Designing a helical minibinder against an IMD domain-containing protein

The chemical problem at this site is that greasy and polar side chains sit side by side on long helices. A binder has to cover valines, leucines and aromatic rings without stranding the neighboring charges and amides, which give up water when they are buried. The target is an IMD domain-containing protein from Pancrustacea, possibly a single domain of it.

Target sequence: MDTDEVIKLVDGVYKNILEKFNPGARQLINAGKAYLKALHGAAAASRLFNESLLKIASNAQHGGTNDIGAALMNIVEVYKGIQDQQMNILKAFYVDLLVPLETNLEKDTKVVQFEQKKFLQNHKIRTESYSKAAATMKKQRKKKNSPQSTDKDIKVN

Starting binder, 66 residues: SREEREDLKAEIRRLVRELERMEANLREIIRRSPGLGARIAEAQLREVSFQKAKVERILERLERSD

Backbone model:
């Protein structure tokens, strides 16, 4: 296996990490943030609903319909329990998944991007000289209806 | 050249260490995250491990050719 083949294979690994792993993880993080925002909205709406229900229950108790008021108070307690579980799910989702995933993705992406740039820079002189030679040959062959070049694939980072 | 090959090996060993660190980070998320979070992190771990295996094979071939 020659060094030019090794360089291409290693660059392919960097590209797969940056093009497959990082964008897929970023899409997941963004969808998770949107889901988290929706859960916050649902919790706020749930709170407003429970406050309105509590007022109705309180008014029923004062208006002499105590059995209706008691039934409504039981419903309020059930909804408060559901709201508490929604908040627990929200905390677990944020703390245990989104924060660690985003933190690790940002750190790892920066390291991988830096290492890829350093790797390609270390080998750029050879690649650039090859690309310049190929471009020179392409210019000379345009005077004769030139053959095709693959320089574009060499320059992809 | 010999110096170029040693530089490549060093660069490849650095990449393996970075991929191992990414694996360790994902394993920690799996340990902390029950259910869906663990399954999501496991899918990402499989991709990192697949790329690491490729890089390790390249390194073994270079070391064997010495």
């Amino acid at each position: 296996m020659d060094t030019d083949e090794v360089i291409k294979l290693v660059d392919g690994v960097y590209k797969n990490i940056l093009e497959k792993f990082n964008p897929g993880a970023r899409q997941l993080i963004n969808a998770g943030k949107a889901y988290l925002k929706a859960l916050h909205g649902a919790a706020a709406a749930s709170r407003l609903f429970n406050e309105s229900l509590l007022k109705i229950a309180s008014n029923a108790q004062h208006g002499g319909t105590n059995d209706i008021g008691a039934a409504l108070m039981n419903i309020v307690e059930v909804y408060k329990g559901i709201q508490d579980q929604q908040m627990n799910i929200l905390k677990a989702f944020y703390v245990d998944l989104l924060v660690p995933l985003e933190t690790n993705l940002e750190k790892d992406t920066k390291v991988v991007q830096f290492e890829q740039k350093k790797f390609l820079q270390n080998h750029k002189i050879r690649t650039e000289s090859y690309s310049k030679a190929a471009a020179t040959m392409k210019k000379q062959r345009k005077k004769k209806n030139s053959p095709q070049s693959t320089d574009k694939d060499i320059k992809v980072n | 050249s010999r110096e170029e090959r040693e530089d490549l090996k060093a660069e490849i060993r650095r990449l393996v260490r970075e991929l191992e660190r990414m694996e360790a980070n994902l394993r920690e998320i799996i340990r902390r995250s029950p259910g869906l979070g663990a399954r999501i992190a496991e899918a990402q771990l499989r991709e990192v491990s697949f790329q690491k295996a490729k890089v390790e094979r390249i390194l073994e071939r270079l070391e064997r050719s010495d």

All structures and binding effects here are computed predictions, not measurements.

The binder has two helices joined by a loop. Each variant is built on the best design so far, called the parent, and compared with it. Target residues are labeled as such, and all others belong to the binder.

Variant 1. M22->V changes a helix 1 methionine that rests against target F21 and D108. The variant ranks worse and is dropped. Valine keeps the contact with target D108 but loses target F21, so the position probably needs a side chain long enough to reach the ring. Valine's branching near the backbone also suits a helix less well.

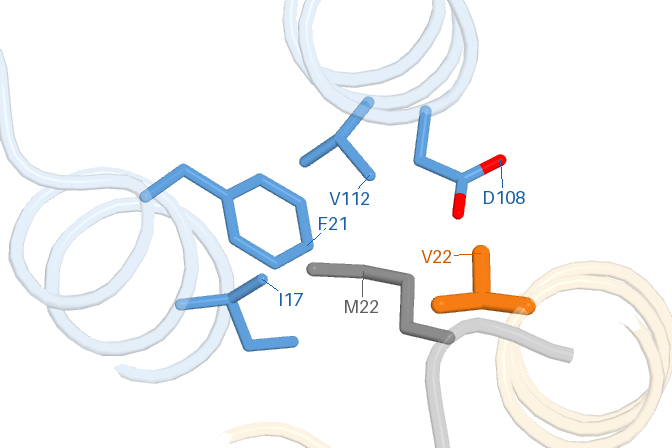
M22->V with target I17, F21, D108 and V112, showing the old side chain in gray, the new one in orange and the target's residues in blue. Dashes in these pictures mark polar contacts in a single prediction; some don't hold up in repeat predictions, and the text doesn't count them.

Variant 2. L15->H and I40->M come together. L15, in helix 1, lies against target Y14, and I40, in helix 2, against target L28. The result is a far poorer predicted binder, and the parent stays. No reliable pose emerges, so there are no new contacts to read. A polar imidazole may be a bad substitute for leucine on a nonpolar patch, though the methionine could contribute too.

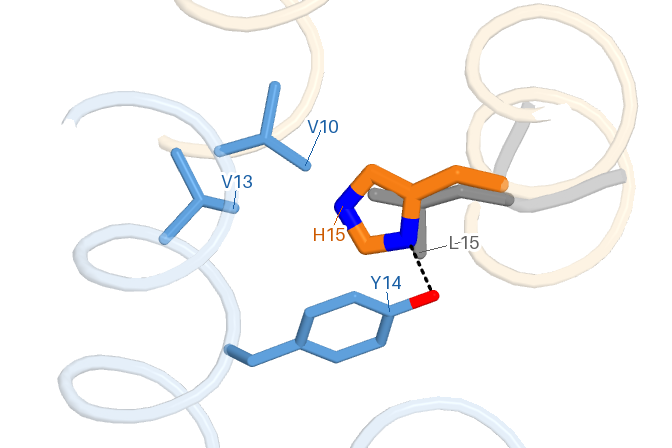
L15->H beside target V10, V13 and Y14.

Variant 3. The changes are E4->M, R5->F and R32->V, all in helix 1. E4 touches target T3 and forms a salt bridge with target R126. R5 only grazes target M1 and T3, as R32 does target V95, D96 and P100. Predicted binding is greatly reduced, and none is kept. M4 lies against target R126 and Y130, F5 finds no lasting partner, and V32 just brushes target D96. Binder E11 takes over the salt bridge but loses its hydrogen bond to target H123. Trading three charged residues for greasy ones that bury little may explain the drop.

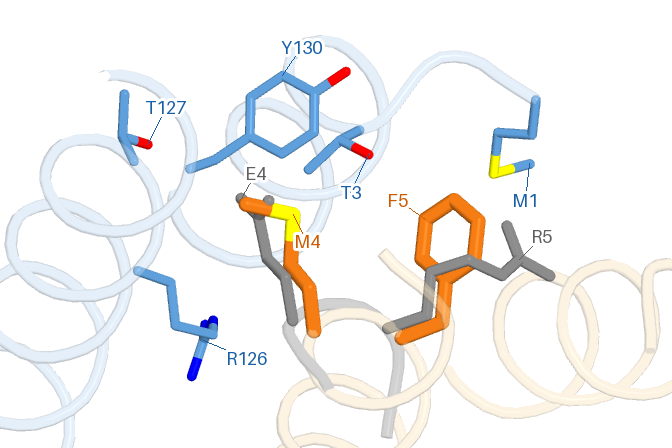
E4->M and R5->F with target M1, T3, R126, T127 and Y130.

Variant 4. This one combines E4->K, E11->L and L26->V. E4 pairs with target R126, E11 lies on target F119 and hydrogen-bonds to target N122 and H123, and L26 touches target F21. It underperforms badly in silico and is discarded. The complex has no dependable model, but each change carries a plausible cost: lysine would face a like charge, leucine cannot make those hydrogen bonds, and valine has less reach.

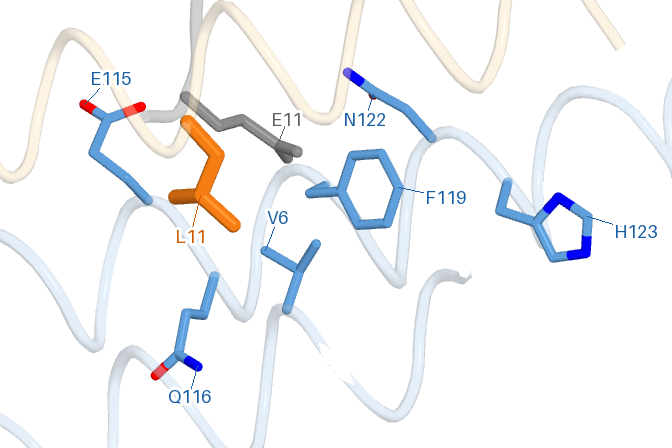
E11->L among target V6, E115, Q116, F119, N122 and H123.

Variant 5. E11->R again replaces the partner of target N122 and H123. With it come L15->F, next to target Y14, and I58->L, at a helix 2 position touching target V6 and L9. The variant is far inferior by the score, so the parent stands. Its placement on the target is uncertain. Arginine would bring positive charge near target K118 and R126, and phenylalanine may be too bulky, but the three effects cannot be separated.

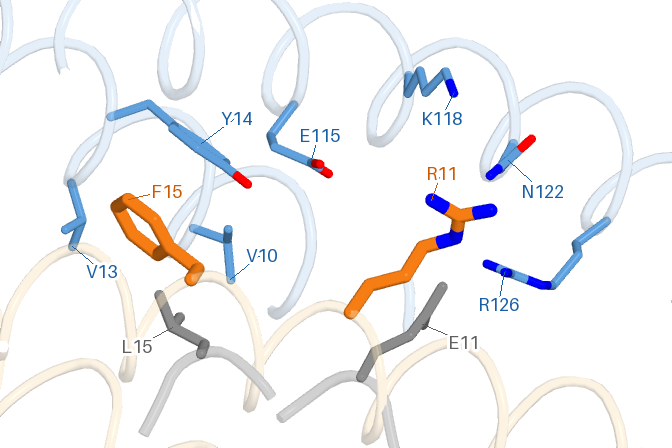
E11->R and L15->F with target V10, V13, Y14, E115, K118, N122 and R126.

Variant 6. E11->H is joined by N25->L and Q51->N. E11 has its two hydrogen-bond partners, N25 touches target N104, and Q51 lies across target N16 and I17. The combination ranks far worse and is set aside, with no trustworthy pose to inspect. Histidine may not reproduce glutamate's charge and geometry, while the other changes remove one amide and shorten another beside target asparagines.

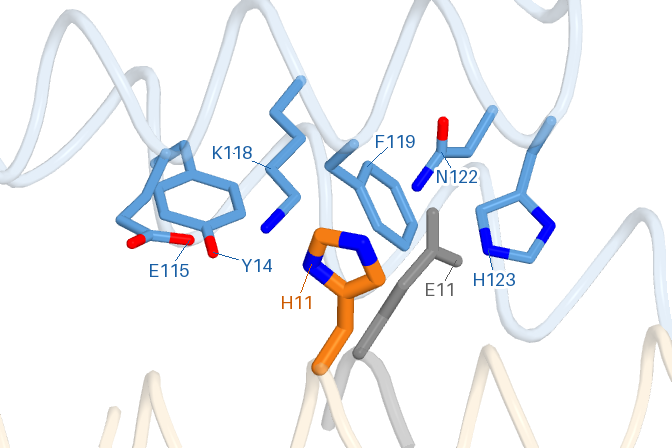
E11->H near target Y14, E115, K118, F119, N122 and H123.

Variant 7. R5->Y, R21->D and E47->Y alter the fringe of the interface. R5 skims target M1 and T3, R21 target V111, and E47 target K20. This is a poorer predicted binder and is not retained. Y47 reaches target F21, while Y5 and D21 make no persistent contact. The contacts do not explain the loss well; aspartate's weak helix preference is one possibility.

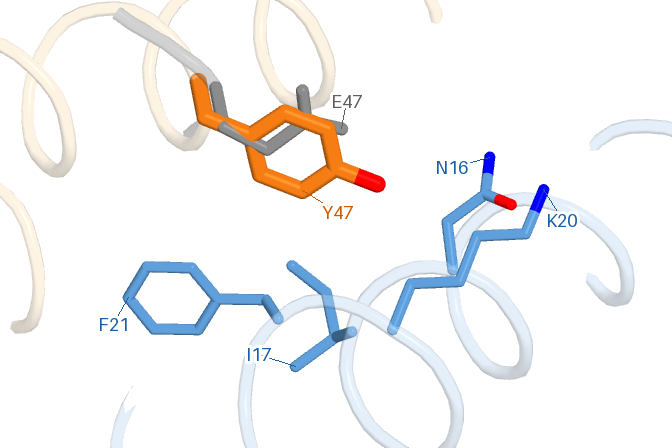
E47->Y with target N16, I17, K20 and F21.

Variant 8. Q51->E, on its own, turns an amide into a carboxylate where helix 2 meets target N16 and I17. Predicted binding is improved, and this becomes the parent. E51 keeps both contacts and adds a hydrogen bond to target N16, while binder M22 now also touches target I17. Glutamate probably helps by offering a stronger hydrogen-bond acceptor with the same length and nearly the same shape.

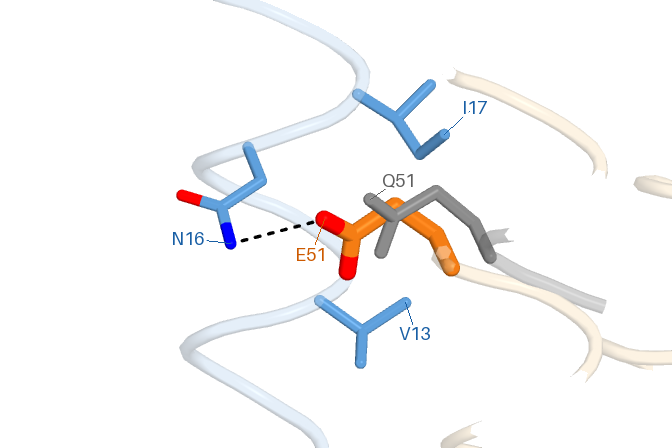
Q51->E with target V13, N16 and I17.

Variant 9. Next are L15->Y, E47->N and L62->I. L15 sits against target Y14, E47 forms a salt bridge with target K20 in this parent, and L62 covers target V6. The variant ranks far worse and is dropped. Its pose is too uncertain to assign contacts. As with histidine and phenylalanine, a ring at position 15 accompanies a large fall, which suggests a space suited to leucine. None of these rings is tested alone, however, and removing the salt bridge could also matter.

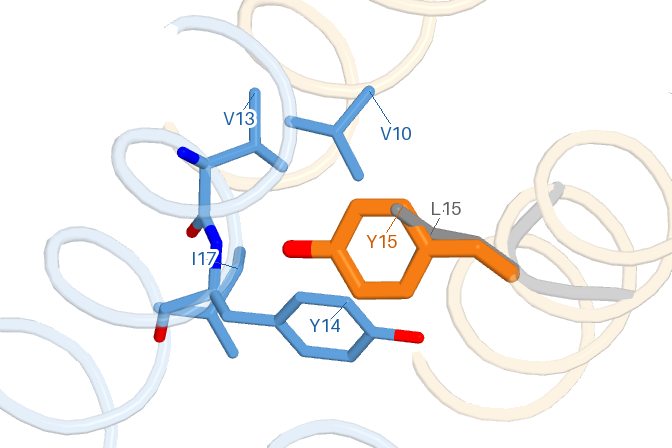
L15->Y, laid onto the parent's pose, with target V10, V13, Y14 and I17.

Variant 10. L19->I swaps one isomer for another at a helix 1 position touching target I17. Predicted binding is essentially unchanged, so leucine stays. Isoleucine makes the same contact, suggesting that this spot accepts either shape of a medium aliphatic side chain.

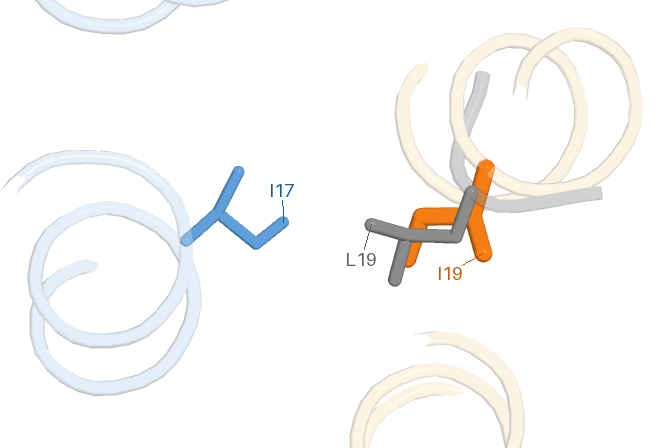
L19->I beside target I17.

Variant 11. Of the changes D7->E, A24->G and S33->A, the first two involve residues with no stable target contact, while S33, in the loop, grazes target L97. The variant ranks about level with the parent, which is kept. E7 gains a salt bridge to target R126, A33 settles against target L97, and G24 stays clear of the target. Binder N25 loses a hydrogen bond to target D108, and M22 loses target I17. The gains and losses may cancel, or all may be minor.

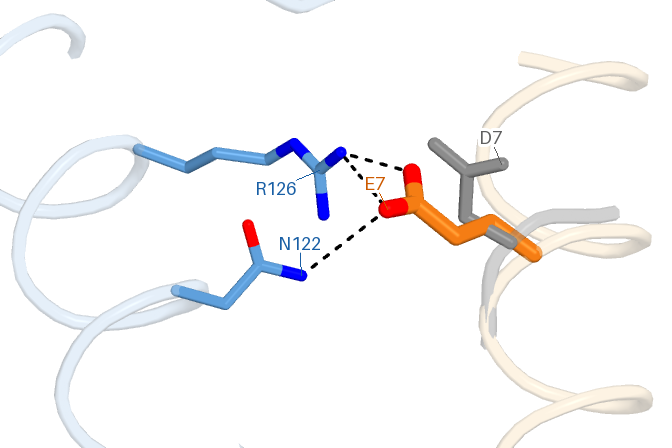
D7->E with target N122 and R126.

Variant 12. E4->S, E11->G and R14->K all fall in helix 1. In this parent E4 only brushes target T3 and R14 only brushes target E115, whereas E11 touches target F119 and hydrogen-bonds to target N122 and H123. The variant underperforms in silico and is not kept. S4 grazes target R126, and G11 has no steady contact. K14 forms a salt bridge with target E115 but sits near the like charge of target K118. Losing the glutamate's interactions at position 11 seems the likeliest cost, and glycine also tends to weaken helices.

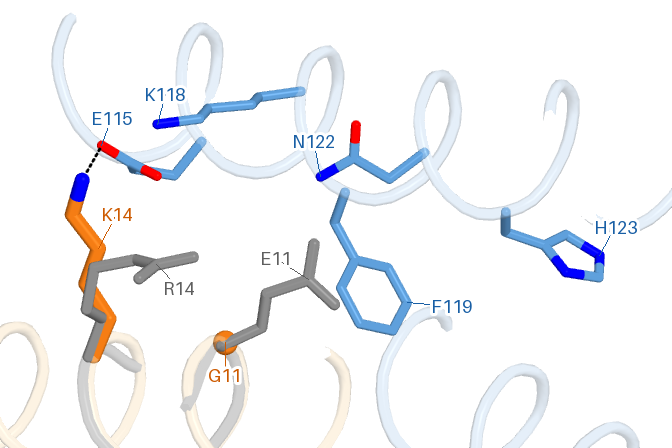
R14->K and E11->G with target E115, K118, F119, N122 and H123.

Variant 13. P34->A changes a loop residue with no regular target partner, and I40->V shortens a side chain touching target L28. By the score there is little difference, and the parent remains. V40 still reaches target L28, A34 stays out of contact, and binder L36 picks up target F93. This end of the interface appears to tolerate modest trimming.

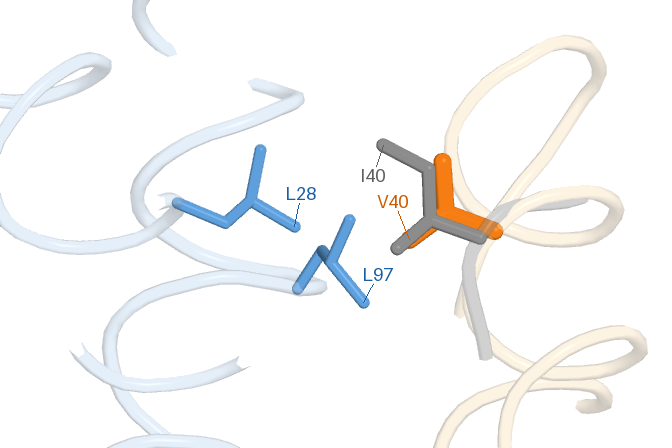
I40->V with target L28 and L97, the parent laid onto the variant's pose.

Variant 14. E11->M is paired with E18->L. E11 engages target F119, N122 and H123, while E18 touches target V111 and V112 and lies close to the like charge of target D108. Predicted binding is reduced, and both changes are discarded. L18 keeps the valine contacts without the repulsion, but M11 retains only target F119. The missing hydrogen bonds probably outweigh any relief at position 18, in keeping with the other variants that replace E11.

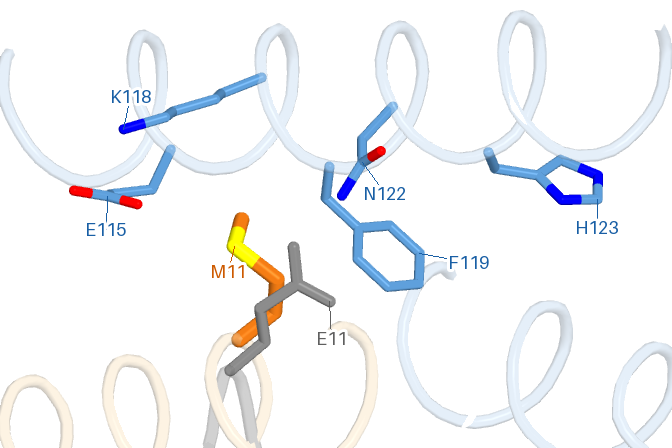
E11->M with target E115, K118, F119, N122 and H123.

Variant 15. D7->E now appears alone, lengthening an acid that has no consistent target contact. It ranks about the same and is not adopted. E7 merely brushes target N122, and the salt bridge to target R126 seen in variant 11 does not recur. That pairing is probably too loose to count for much.

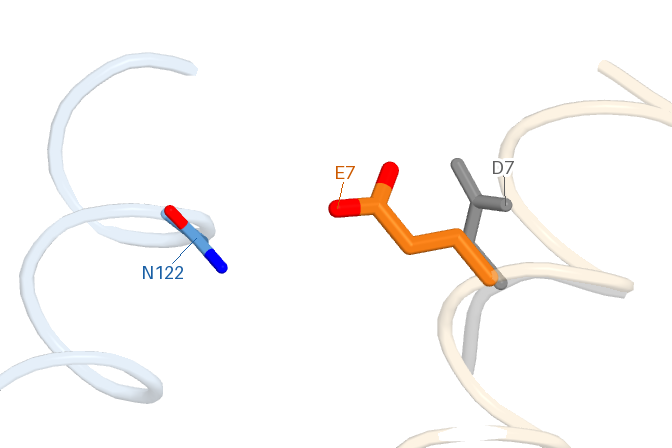
D7->E near target N122.

Variant 16. The changes are N25->H, L26->Y and E60->A. N25 touches target N104 and hydrogen-bonds to target D108, L26 rests on target F21, and E60 has no steady contact. The variant is a better predicted binder, and all three carry forward. H25 preserves both interactions, Y26 spans target F21 and L101, and A60 stays off the interface. Other contacts shift too, with binder E11 exchanging target H123 for a salt bridge to target R126. Broader nonpolar coverage by tyrosine is a plausible reason for the gain, although no change is isolated.

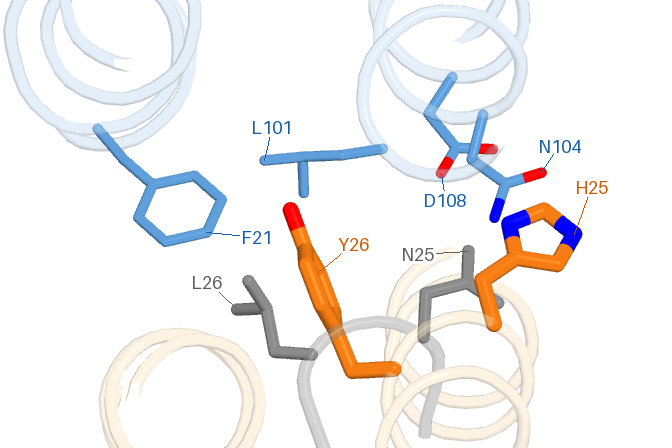
N25->H and L26->Y with target F21, L101, N104 and D108.

Variant 17. E18->A comes with Q44->L. E18 lies on target V111 and V112 near the acidic target D108, and Q44, in helix 2, lies on target F21. The pair outperforms the parent in silico and is kept. A18 only grazes the valines, L44 keeps the contact with target F21, and binder E11 regains its hydrogen bond to target H123. Removing an acid beside an acid and putting hydrocarbon against an aromatic ring could both help. Unlike variant 14, this one removes the repulsion while leaving E11 in place.

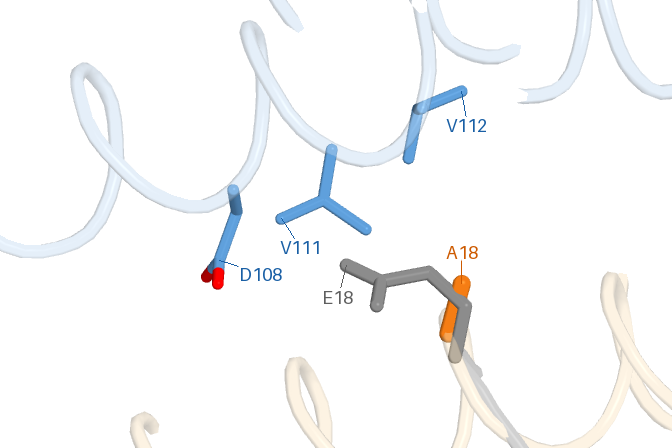
E18->A with target D108, V111 and V112.

The best design overall is variant 17, which carries E18->A, N25->H, L26->Y, Q44->L, Q51->E and E60->A. It ranks far better than the start, and its interface is predicted with confidence.

Final binder: SREEREDLKAEIRRLVRALERMEAHYREIIRRSPGLGARIAEALLREVSFEKAKVERILARLERSD

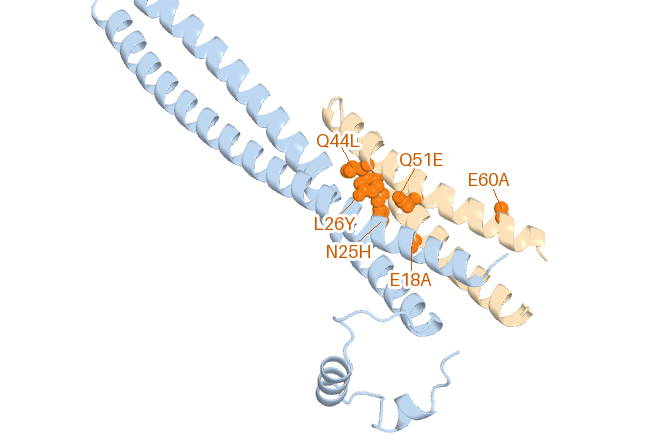
The whole final complex, with the target in pale blue, the binder in pale orange and the side chains that differ from the start as orange spheres.

So what does this target want? The predictions favor a continuous nonpolar face. Binder L8, I12, L15, V55, I58 and L62 cover the stretch from target V6 to Y14, and leucine or isoleucine serves at position 19 against target I17. Target F21 is surrounded by binder M22, Y26, L44 and V48, with a long side chain preferred at 22 and the tyrosine extending to target L101.

Along the borders, the predictions favor matched polar partners: glutamate at binder position 11 for target N122 and H123, glutamate at 51 for target N16, and a hydrogen-bond donor at 25 for target D108. Position 18, close to that same aspartate, appears better without a negative charge. Of the retained changes, only Q51->E is supported by a variant of its own.

They disfavor valine at 22 and, on the evidence of combined changes, any of the tested replacements for E11, rings at 15, and greasy residues in place of peripheral charges. An extra salt bridge at the rim brings no clear predicted benefit.